Mutational analysis of a nanobody designed against 4a-hydroxytetrahydrobiopterin dehydratase

Target, 4a-hydroxytetrahydrobiopterin dehydratase from Pseudomonadota: MSFDMSDELQGWERRDKPPTLYRRFSFERYAQTRAFLDALSVLCDEFKRHPQNISFGTTYVNVTLEPADDKVFASQDETFAARISALAEQGK

Starting nanobody (VHH): QVQLVETGGGSVQAGDSLTLSCAASERISSFKVLGWYRQVPGKEREPVAALLSILGMKNYADSVEGRFTISRDNAKNTMYLRMSSLKPEDTAVYYCAAGEGDSFDLVYDYWGQGTQVTVSS

Folding the sequences together gives this model.
Amino acid sequence: MSFDMSDELQGWERRDKPPTLYRRFSFERYAQTRAFLDALSVLCDEFKRHPQNISFGTTYVNVTLEPADDKVFASQDETFAARISALAEQGK
Amino acid sequence: QVQLVETGGGSVQAGDSLTLSCAASERISSFKVLGWYRQVPGKEREPVAALLSILGMKNYADSVEGRFTISRDNAKNTMYLRMSSLKPEDTAVYYCAAGEGDSFDLVYDYWGQGTQVTVSS
Repeated sequence: MSFDMSDELQGWERRDKPPTLYRRFSFERYAQTRAFLDALSVLCDEFKRHPQNISFGTTYVNVTLEPADDKVFASQDETFAARISALAEQGK
Repeated sequence: QVQLVETGGGSVQAGDSLTLSCAASERISSFKVLGWYRQVPGKEREPVAALLSILGMKNYADSVEGRFTISRDNAKNTMYLRMSSLKPEDTAVYYCAAGEGDSFDLVYDYWGQGTQVTVSS
């Protein structure tokens, strides 16, 4: 199954060398940032997968994803990215 | 007894890059948090960067975010601080640290001796 990357990945920046997806999530207070990081940790355990990079400050989290299979992004990667985005919406 | 040793400090010009290394006497992968602090004479030691064991999460001080990168190499028992786009305000003694407690508390049990970084304008 192939997905249209544009709809599920709104807000994610796509890069091609190497293939990555990047998104900076912004929050109003540290409590929201921390809640997102805690939820992200749970999601990563559920998926048996974690982003290539997670960096954070008081009011932001930057997430970088690489393709699971080291080749190209596929539906499993888009599902993971969409689930991460949904966590940030839940903390509003 | 855990020993941490910083190397790579020195004098550079504004805009330059410099990489600090911190070698550990024990397995660096067993720590919950690894970090870098810096201290300007007459001021308190301030946090610069942290690397948490939980998912490899990284925390940066606002003043260095986007310019500095913390990393580690478990096989070499070494952590790193890559500093780019250096500014005179980054002039300080840099300390590496490691902690065994909860990653998000950013509490450190072991400290290095420090290495001087001087950035000239």

The site centred on a target strand, Q52 to F56, with its flanking loops and a helix bearing R34 and L37. Binder K58 and Y60 paired with this strand through backbone hydrogen bonds. Binder L52, M57 and N59 in CDR2 and F104 in CDR3 gathered around target F56, while binder E65 formed a salt bridge with target R24.

All structures and affinity changes described here were computed, and none was measured. Numbering is sequential along each chain and follows no antibody scheme. Every mutation was in the binder, and each candidate was built from and compared with the working design, the best obtained up to that point.

The first candidate was M57W/K58V. Binder M57 had rested against target L37, I54 and F56, and K58, besides pairing with the strand, had touched target S55 and hydrogen-bonded to target N53. Predicted affinity decreased sharply, and the binder could not be placed reliably. Tryptophan may have been too bulky for the space between helix and strand, although its effect was not separated from that of the valine.

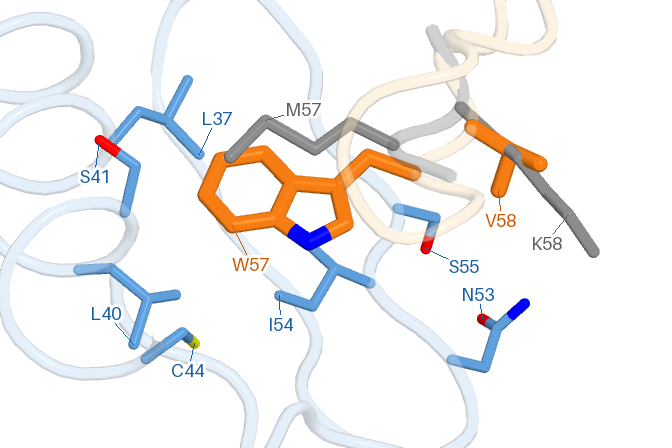
M57W/K58V near target L37, N53, I54 and S55, with old side chains gray, new ones orange and target residues blue. In every panel, a dashed line is a polar contact in that particular model; the description keeps to bonds found in a majority of the models.

K58N/N59D/F104R changed the strand-pairing lysine, an asparagine hydrogen-bonded to the backbone of target F56, and a phenylalanine lying against target R34, L37 and F56. Predicted affinity was far lower, and no dependable complex emerged. One plausible cost was placing arginine against hydrophobic side chains and beside the like charge of target R34.

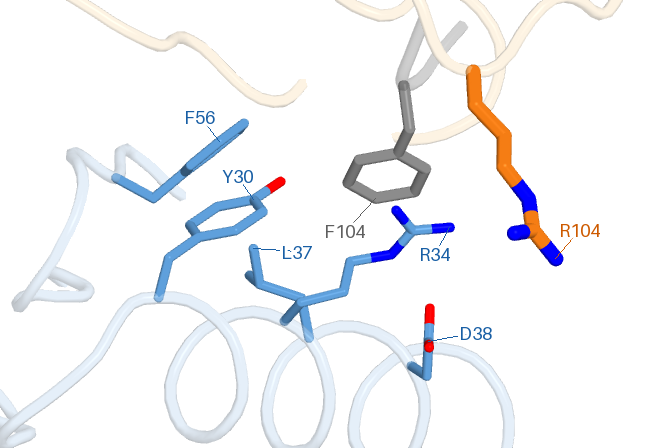
F104R overlaid on the working design's pose, with target Y30, R34, L37, D38 and F56.

In G56F/G101E, the CDR2 glycine had only grazed target I54, and the CDR3 glycine had made no lasting contact. Predicted affinity increased, and this became the working design. Binder F56 still only grazed target I54 and E101 remained free, but binder D105 gained a salt bridge with target R34. Replacing flexible glycines may have steadied the loops, with the share of each mutation unknown.

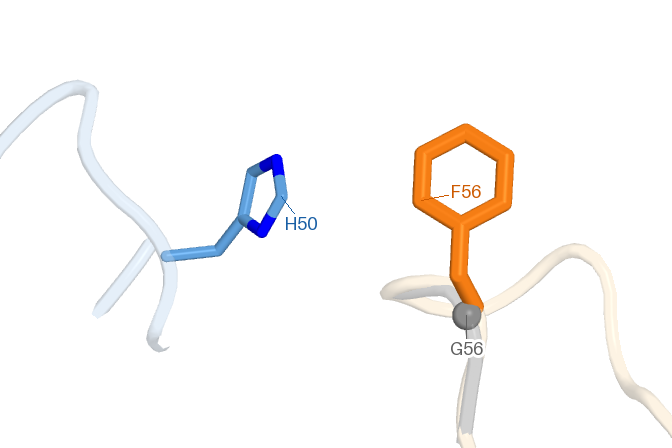
G56F beside target H50.

L52V/K58R shortened a leucine that touched target F56 and replaced the lysine lying along target I54, S55 and F56. Predicted affinity was lower. Valine still reached target F56, while arginine kept the backbone pairing and exchanged the contact with target S55 for a hydrogen bond to target N53. The smaller valine may have covered the aromatic ring less fully.

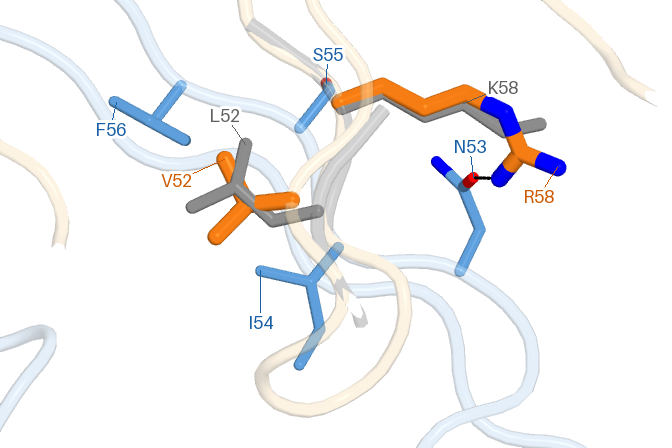
L52V/K58R with target N53, I54, S55 and F56.

K58H/F104Y/D105S altered the same lysine, the phenylalanine against target R34, L37 and F56, and the aspartate paired with target R34. Predicted affinity decreased. Histidine preserved the strand contacts, and tyrosine gained hydrogen bonds to target Y30, L37 and S41 but left target F56. Serine only brushed target R34. Losing the salt bridge and the aromatic contact probably outweighed the new bonds, including those from binder D62 to target T58 and T59.

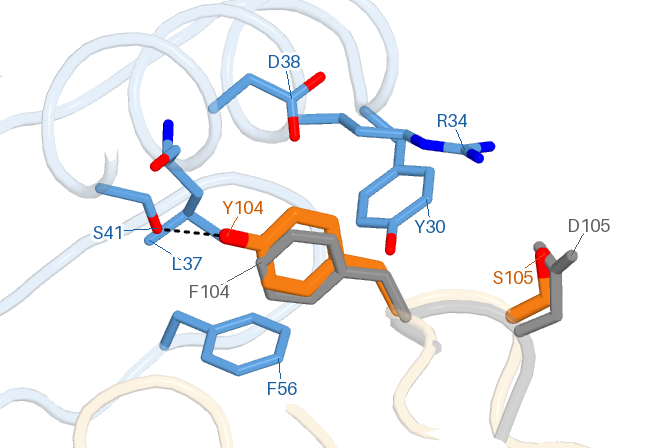
F104Y/D105S with target Y30, R34, L37, S41 and F56.

Both residues replaced in L52P/F104Y had touched target F56, and the phenylalanine had also met target R34 and L37. A large decrease in predicted affinity followed, leaving the binding mode uncertain. Proline lacks a backbone NH and restricts the chain, so it may have distorted CDR2, though the tyrosine could also have contributed.

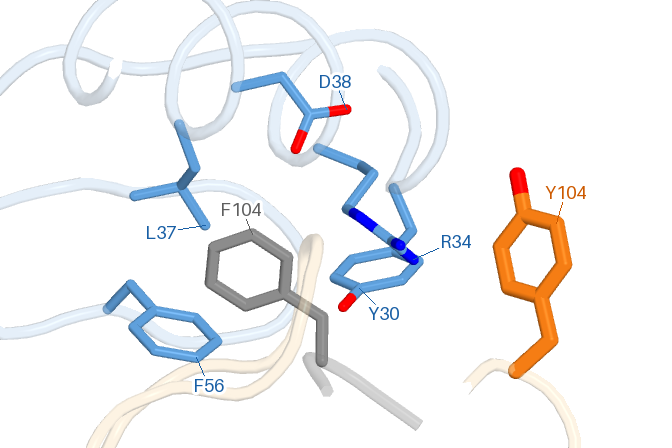
F104Y overlaid on the working design's pose, near target R34, L37 and F56.

L52W/F56Y enlarged the leucine next to target F56 and added a hydroxyl to the binder ring that skimmed target I54. Predicted affinity was much lower, with no trustworthy pose from which to read contacts. The indole may have been too large for its place beside target F56.

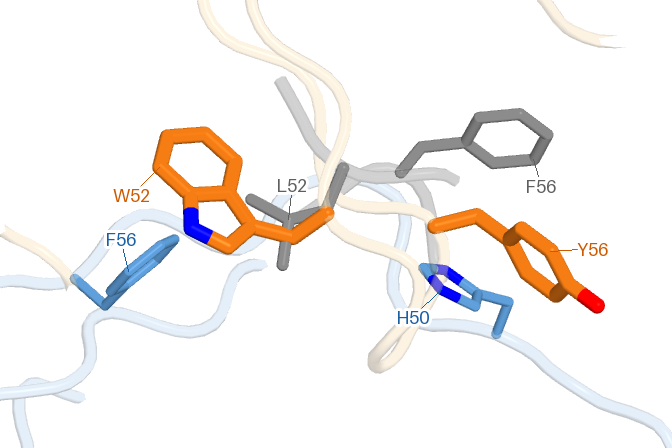
L52W/F56Y with target H50 and F56.

L55A/F104L trimmed two hydrophobic residues. Binder L55 had contacted target S41, C44, H50 and I54, and F104 had contacted target R34, L37 and F56. Predicted affinity was higher, and both mutations were carried forward. Alanine made only glancing contacts, leucine kept the partners of the phenylalanine, and binder M57 now reached target S41. Less bulk at one or both positions may have let the binder settle more closely against the helix.

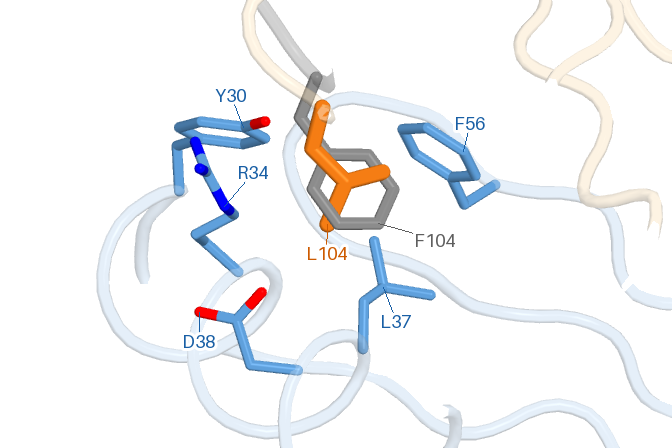
F104L with target Y30, R34, L37, D38 and F56.

N59K/D105E replaced the asparagine bonded to the backbone of target F56 and lengthened the aspartate paired with target R34. Predicted affinity decreased greatly. Glutamate retained the salt bridge, whereas lysine touched target F56 without the hydrogen bond, and binder L52 lost contact with that residue. The cost therefore seemed to arise around target F56, where a long, charged side chain may fit poorly.

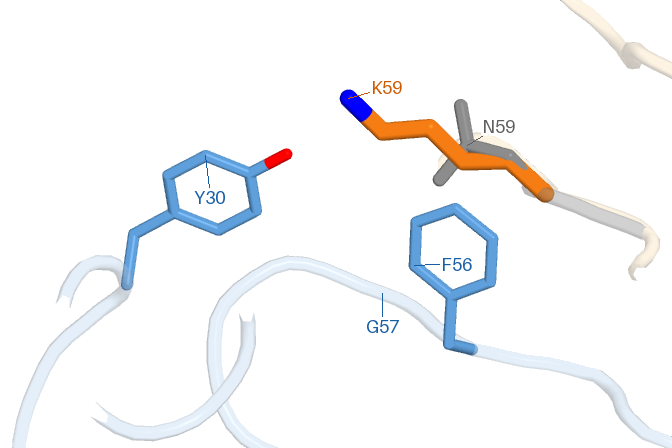
N59K with target Y30, F56 and G57.

L52V/L104F changed two leucines bordering target F56, the second of which also touched target R34 and L37. Predicted affinity was far lower. The restored phenylalanine kept those partners and added target D38, and binder M57 reached target L40, but valine lost steady contact with the target. Extra contact with the helix apparently did not compensate for poorer coverage of target F56.

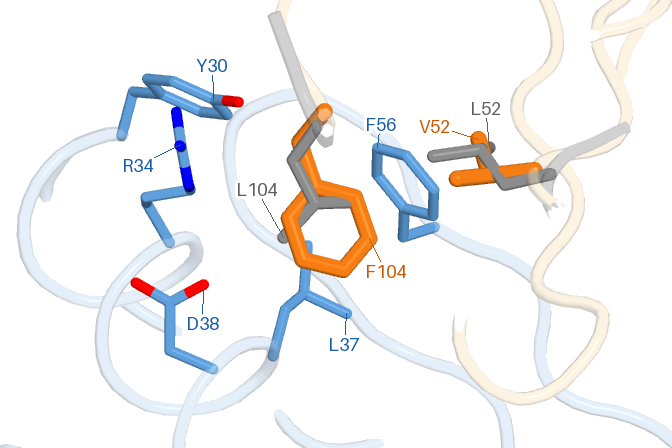
L52V/L104F with target R34, L37, D38 and F56.

In L52H/A55G, the leucine had leaned on target F56, and the alanine had lightly met target C44, H50 and I54. Predicted affinity decreased steeply, and the complex was too uncertain to interpret. A polar histidine may have suited the target ring poorly, and glycine may have loosened CDR2.

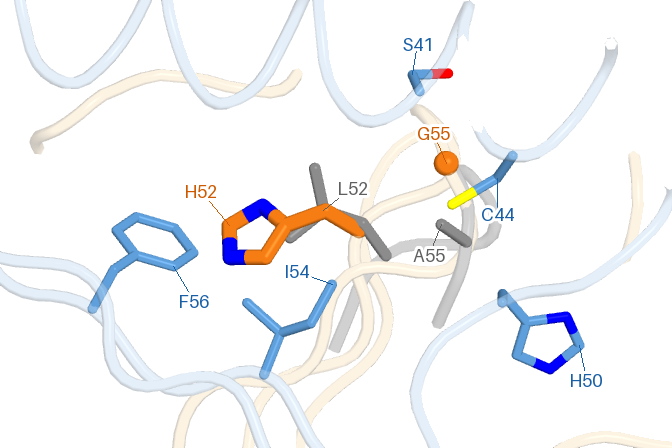
L52H/A55G with target S41, C44, H50, I54 and F56.

Before the mutations I54P/F56W/S103N, binder I54 had brushed target S41, binder F56 had come to rest on target H50, and S103 had lacked a steady partner. Predicted affinity was much lower for this candidate. Proline and asparagine made no lasting contacts, tryptophan only skimmed target H50, N53 and I54, and binder M57 left target S41. New hydrogen bonds appeared elsewhere, to target Y30, N53 and Y60, but proline or the larger ring may have upset the fit of CDR2.

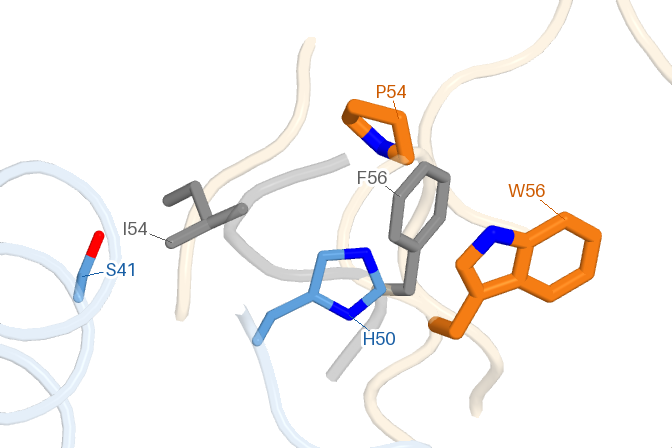
I54P/F56W with target S41 and H50.

V33A/F56G/S103T removed the binder ring lying on target H50 and changed CDR1 and CDR3 residues that had no regular target contact. The decrease in predicted affinity was large, and no convincing pose was obtained. Glycine may have cost both the H50 contact and some loop rigidity, although indirect effects of the other mutations could not be excluded.

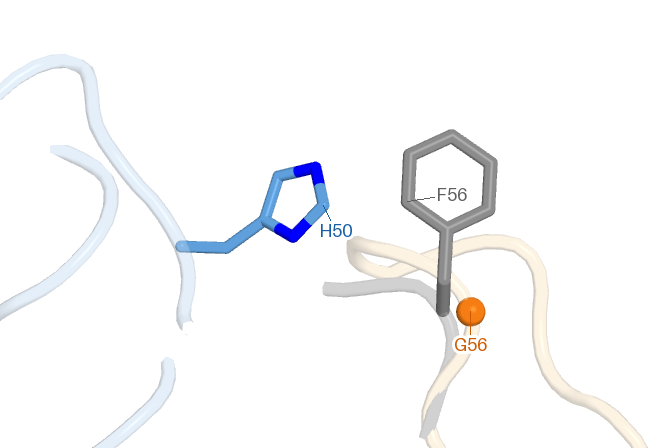
F56G overlaid on the working design's pose, beside target H50.

V33Q/L52F/I54N replaced the noncontacting CDR1 valine, the leucine on target F56 and the isoleucine that grazed target S41. Predicted affinity increased, and all three mutations entered the working design. Of the new residues, only F52 held a steady contact, again with target F56. Binder F56 now lay against target I54 and formed a backbone hydrogen bond with it, and binder Y60 gained a backbone hydrogen bond to target Y60, while contacts with target S41 and S55 were lost. Ring-to-ring packing and longer strand pairing were likely contributors, but no single mutation could be credited.

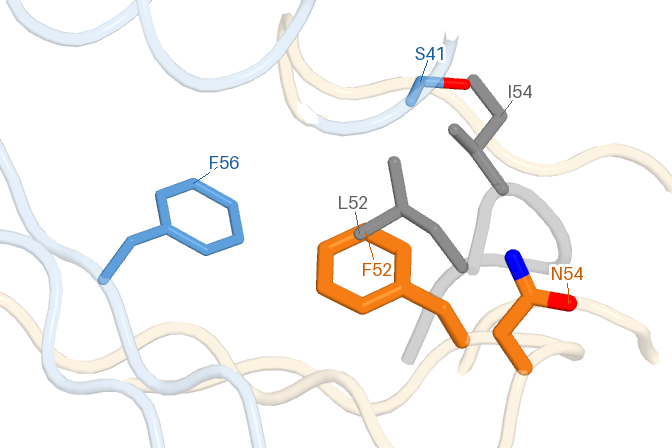
L52F/I54N with target S41 and F56.

F56G/E101R removed the ring that now touched target H50 and I54 and reversed the charge of a noncontacting glutamate. Predicted affinity was far lower. Glycine scarcely reached target I54 and lost the backbone bond to it. Binder Y60 and D62 also lost bonds to target Y60 and T58, although contacts with target S41 and S55 returned. This pattern suggested a shift along the whole paired segment, perhaps allowed by the flexible glycine.

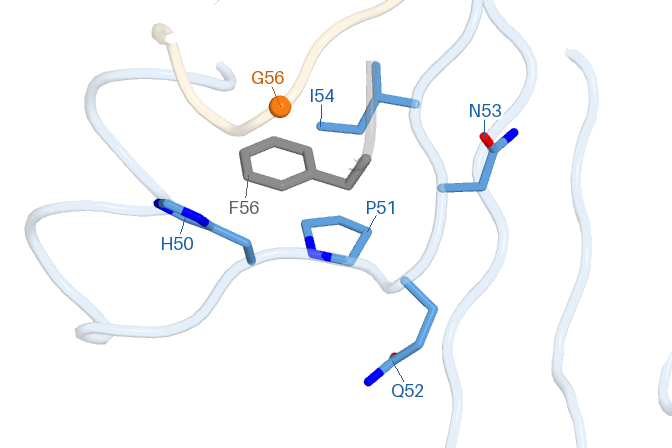
F56G with target H50, P51, Q52, N53 and I54.

F56Y/K58F/D105Y changed the same ring, the lysine paired with the backbone of target I54 and F56, and the aspartate bridged to target R34. Predicted affinity was essentially unchanged, so the working design was retained. Binder Y56 kept the earlier contacts, and F58 preserved the pairing while touching target N53. Binder Y105 lay against target R34 in place of the salt bridge, and L104 lost its contacts with target Y30 and F56. The new aromatic contacts may have balanced these losses.

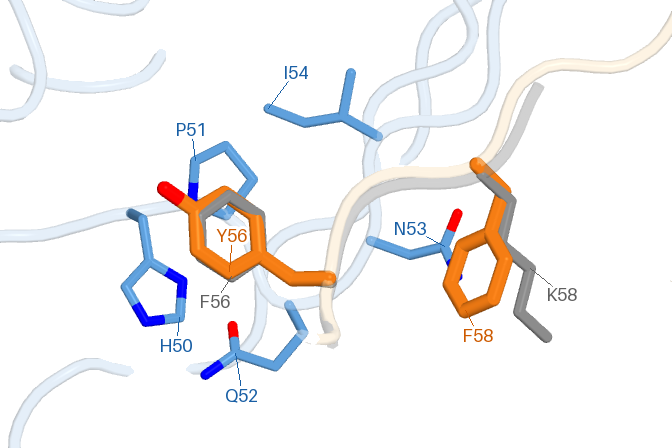
F56Y/K58F with target H50, Q52, N53 and I54.

F56S/K58I/N59Y replaced three residues along the target strand: the ring on target H50 and I54, the backbone-paired lysine, and the asparagine bonded to target F56. Predicted affinity stayed about level, and the mutations were not adopted. Serine and isoleucine maintained the backbone bonds, and tyrosine lost the asparagine's hydrogen bond but lay against target F56 and G57. Main-chain pairing apparently tolerated varied side chains, and the tyrosine may have offset the packing lost at binder position 56.

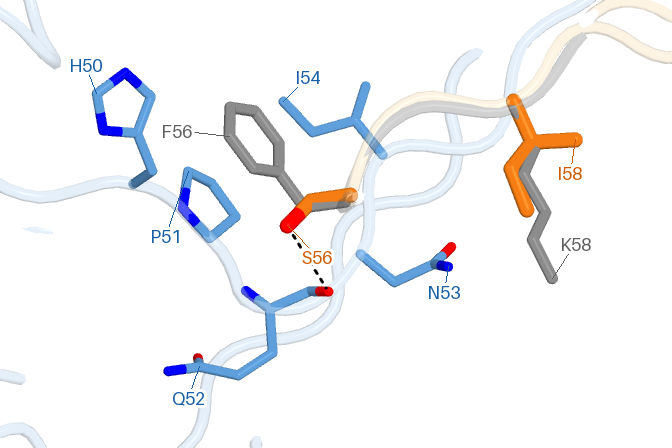
F56S/K58I with target H50, Q52, N53 and I54.

In F56N/L106M, the phenylalanine had covered target H50 and I54, and the CDR3 leucine had made no persistent contact. Predicted affinity decreased sharply. Asparagine kept only the backbone bond to target I54, methionine reached target F56, and binder D62 lost some of its contact with target T58 and T59. Loss of the ring was an incomplete explanation, since serine had been tolerated there alongside other mutations, and the contacts did not settle the cause.

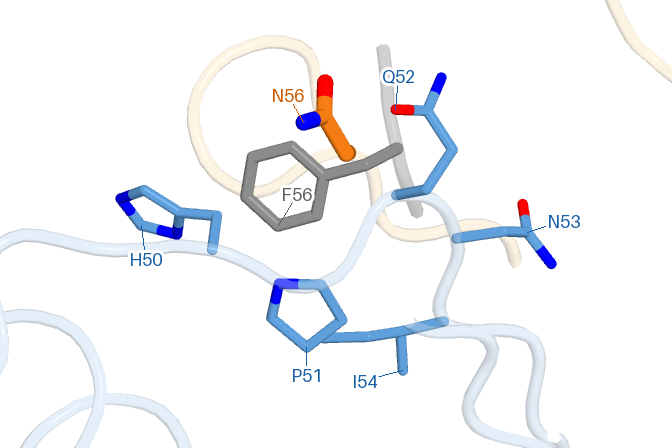
F56N with target H50, P51, Q52, N53 and I54.

The best design overall was the one produced by V33Q/L52F/I54N. Relative to the start it carried V33Q/L52F/I54N/L55A/G56F/G101E/F104L. Its predicted affinity was far higher than that of the starting nanobody, and its interface was modelled with confidence.

Final nanobody: QVQLVETGGGSVQAGDSLTLSCAASERISSFKQLGWYRQVPGKEREPVAALFSNAFMKNYADSVEGRFTISRDNAKNTMYLRMSSLKPEDTAVYYCAAGEEDSLDLVYDYWGQGTQVTVSS

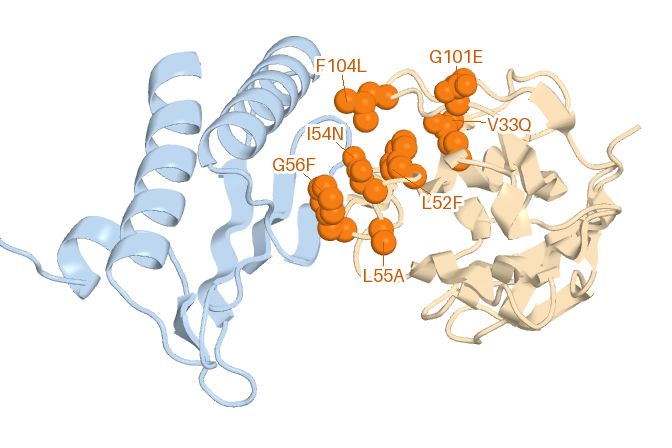
The final complex, with the target pale blue, the binder pale orange and side chains that differ from the start shown as orange spheres.

Taken together, the predictions favored a binder that paired its backbone with target I54 and F56, through binder positions 56, 58 and 60, and surrounded the ring of target F56 with mostly hydrophobic side chains of fitting size. The preferred set was phenylalanine at binder position 52, methionine at 57, a hydrogen-bonding asparagine at 59 and leucine at 104, with a small alanine at 55 and a phenylalanine at 56 to meet target H50 and I54. Acidic binder residues secured the edges, with D105 at target R34, E65 at target R24, and D62 at target T58 and T59. In particular combinations, predicted affinity was maintained with tyrosine or serine at binder position 56, phenylalanine or isoleucine at 58, and tyrosine at 59 or 105.

The predictions disfavored binders with valine, proline, histidine or tryptophan at 52, added glycine or proline in CDR2, tryptophan at 56 or 57, asparagine at 56, or a charged residue at 59 or 104. Because mutations always came in groups, these preferences remained inferences. Extra bulk or additional hydrogen bonds did not reliably raise predicted affinity, and each gain came with the strand pairing intact and target F56 still covered.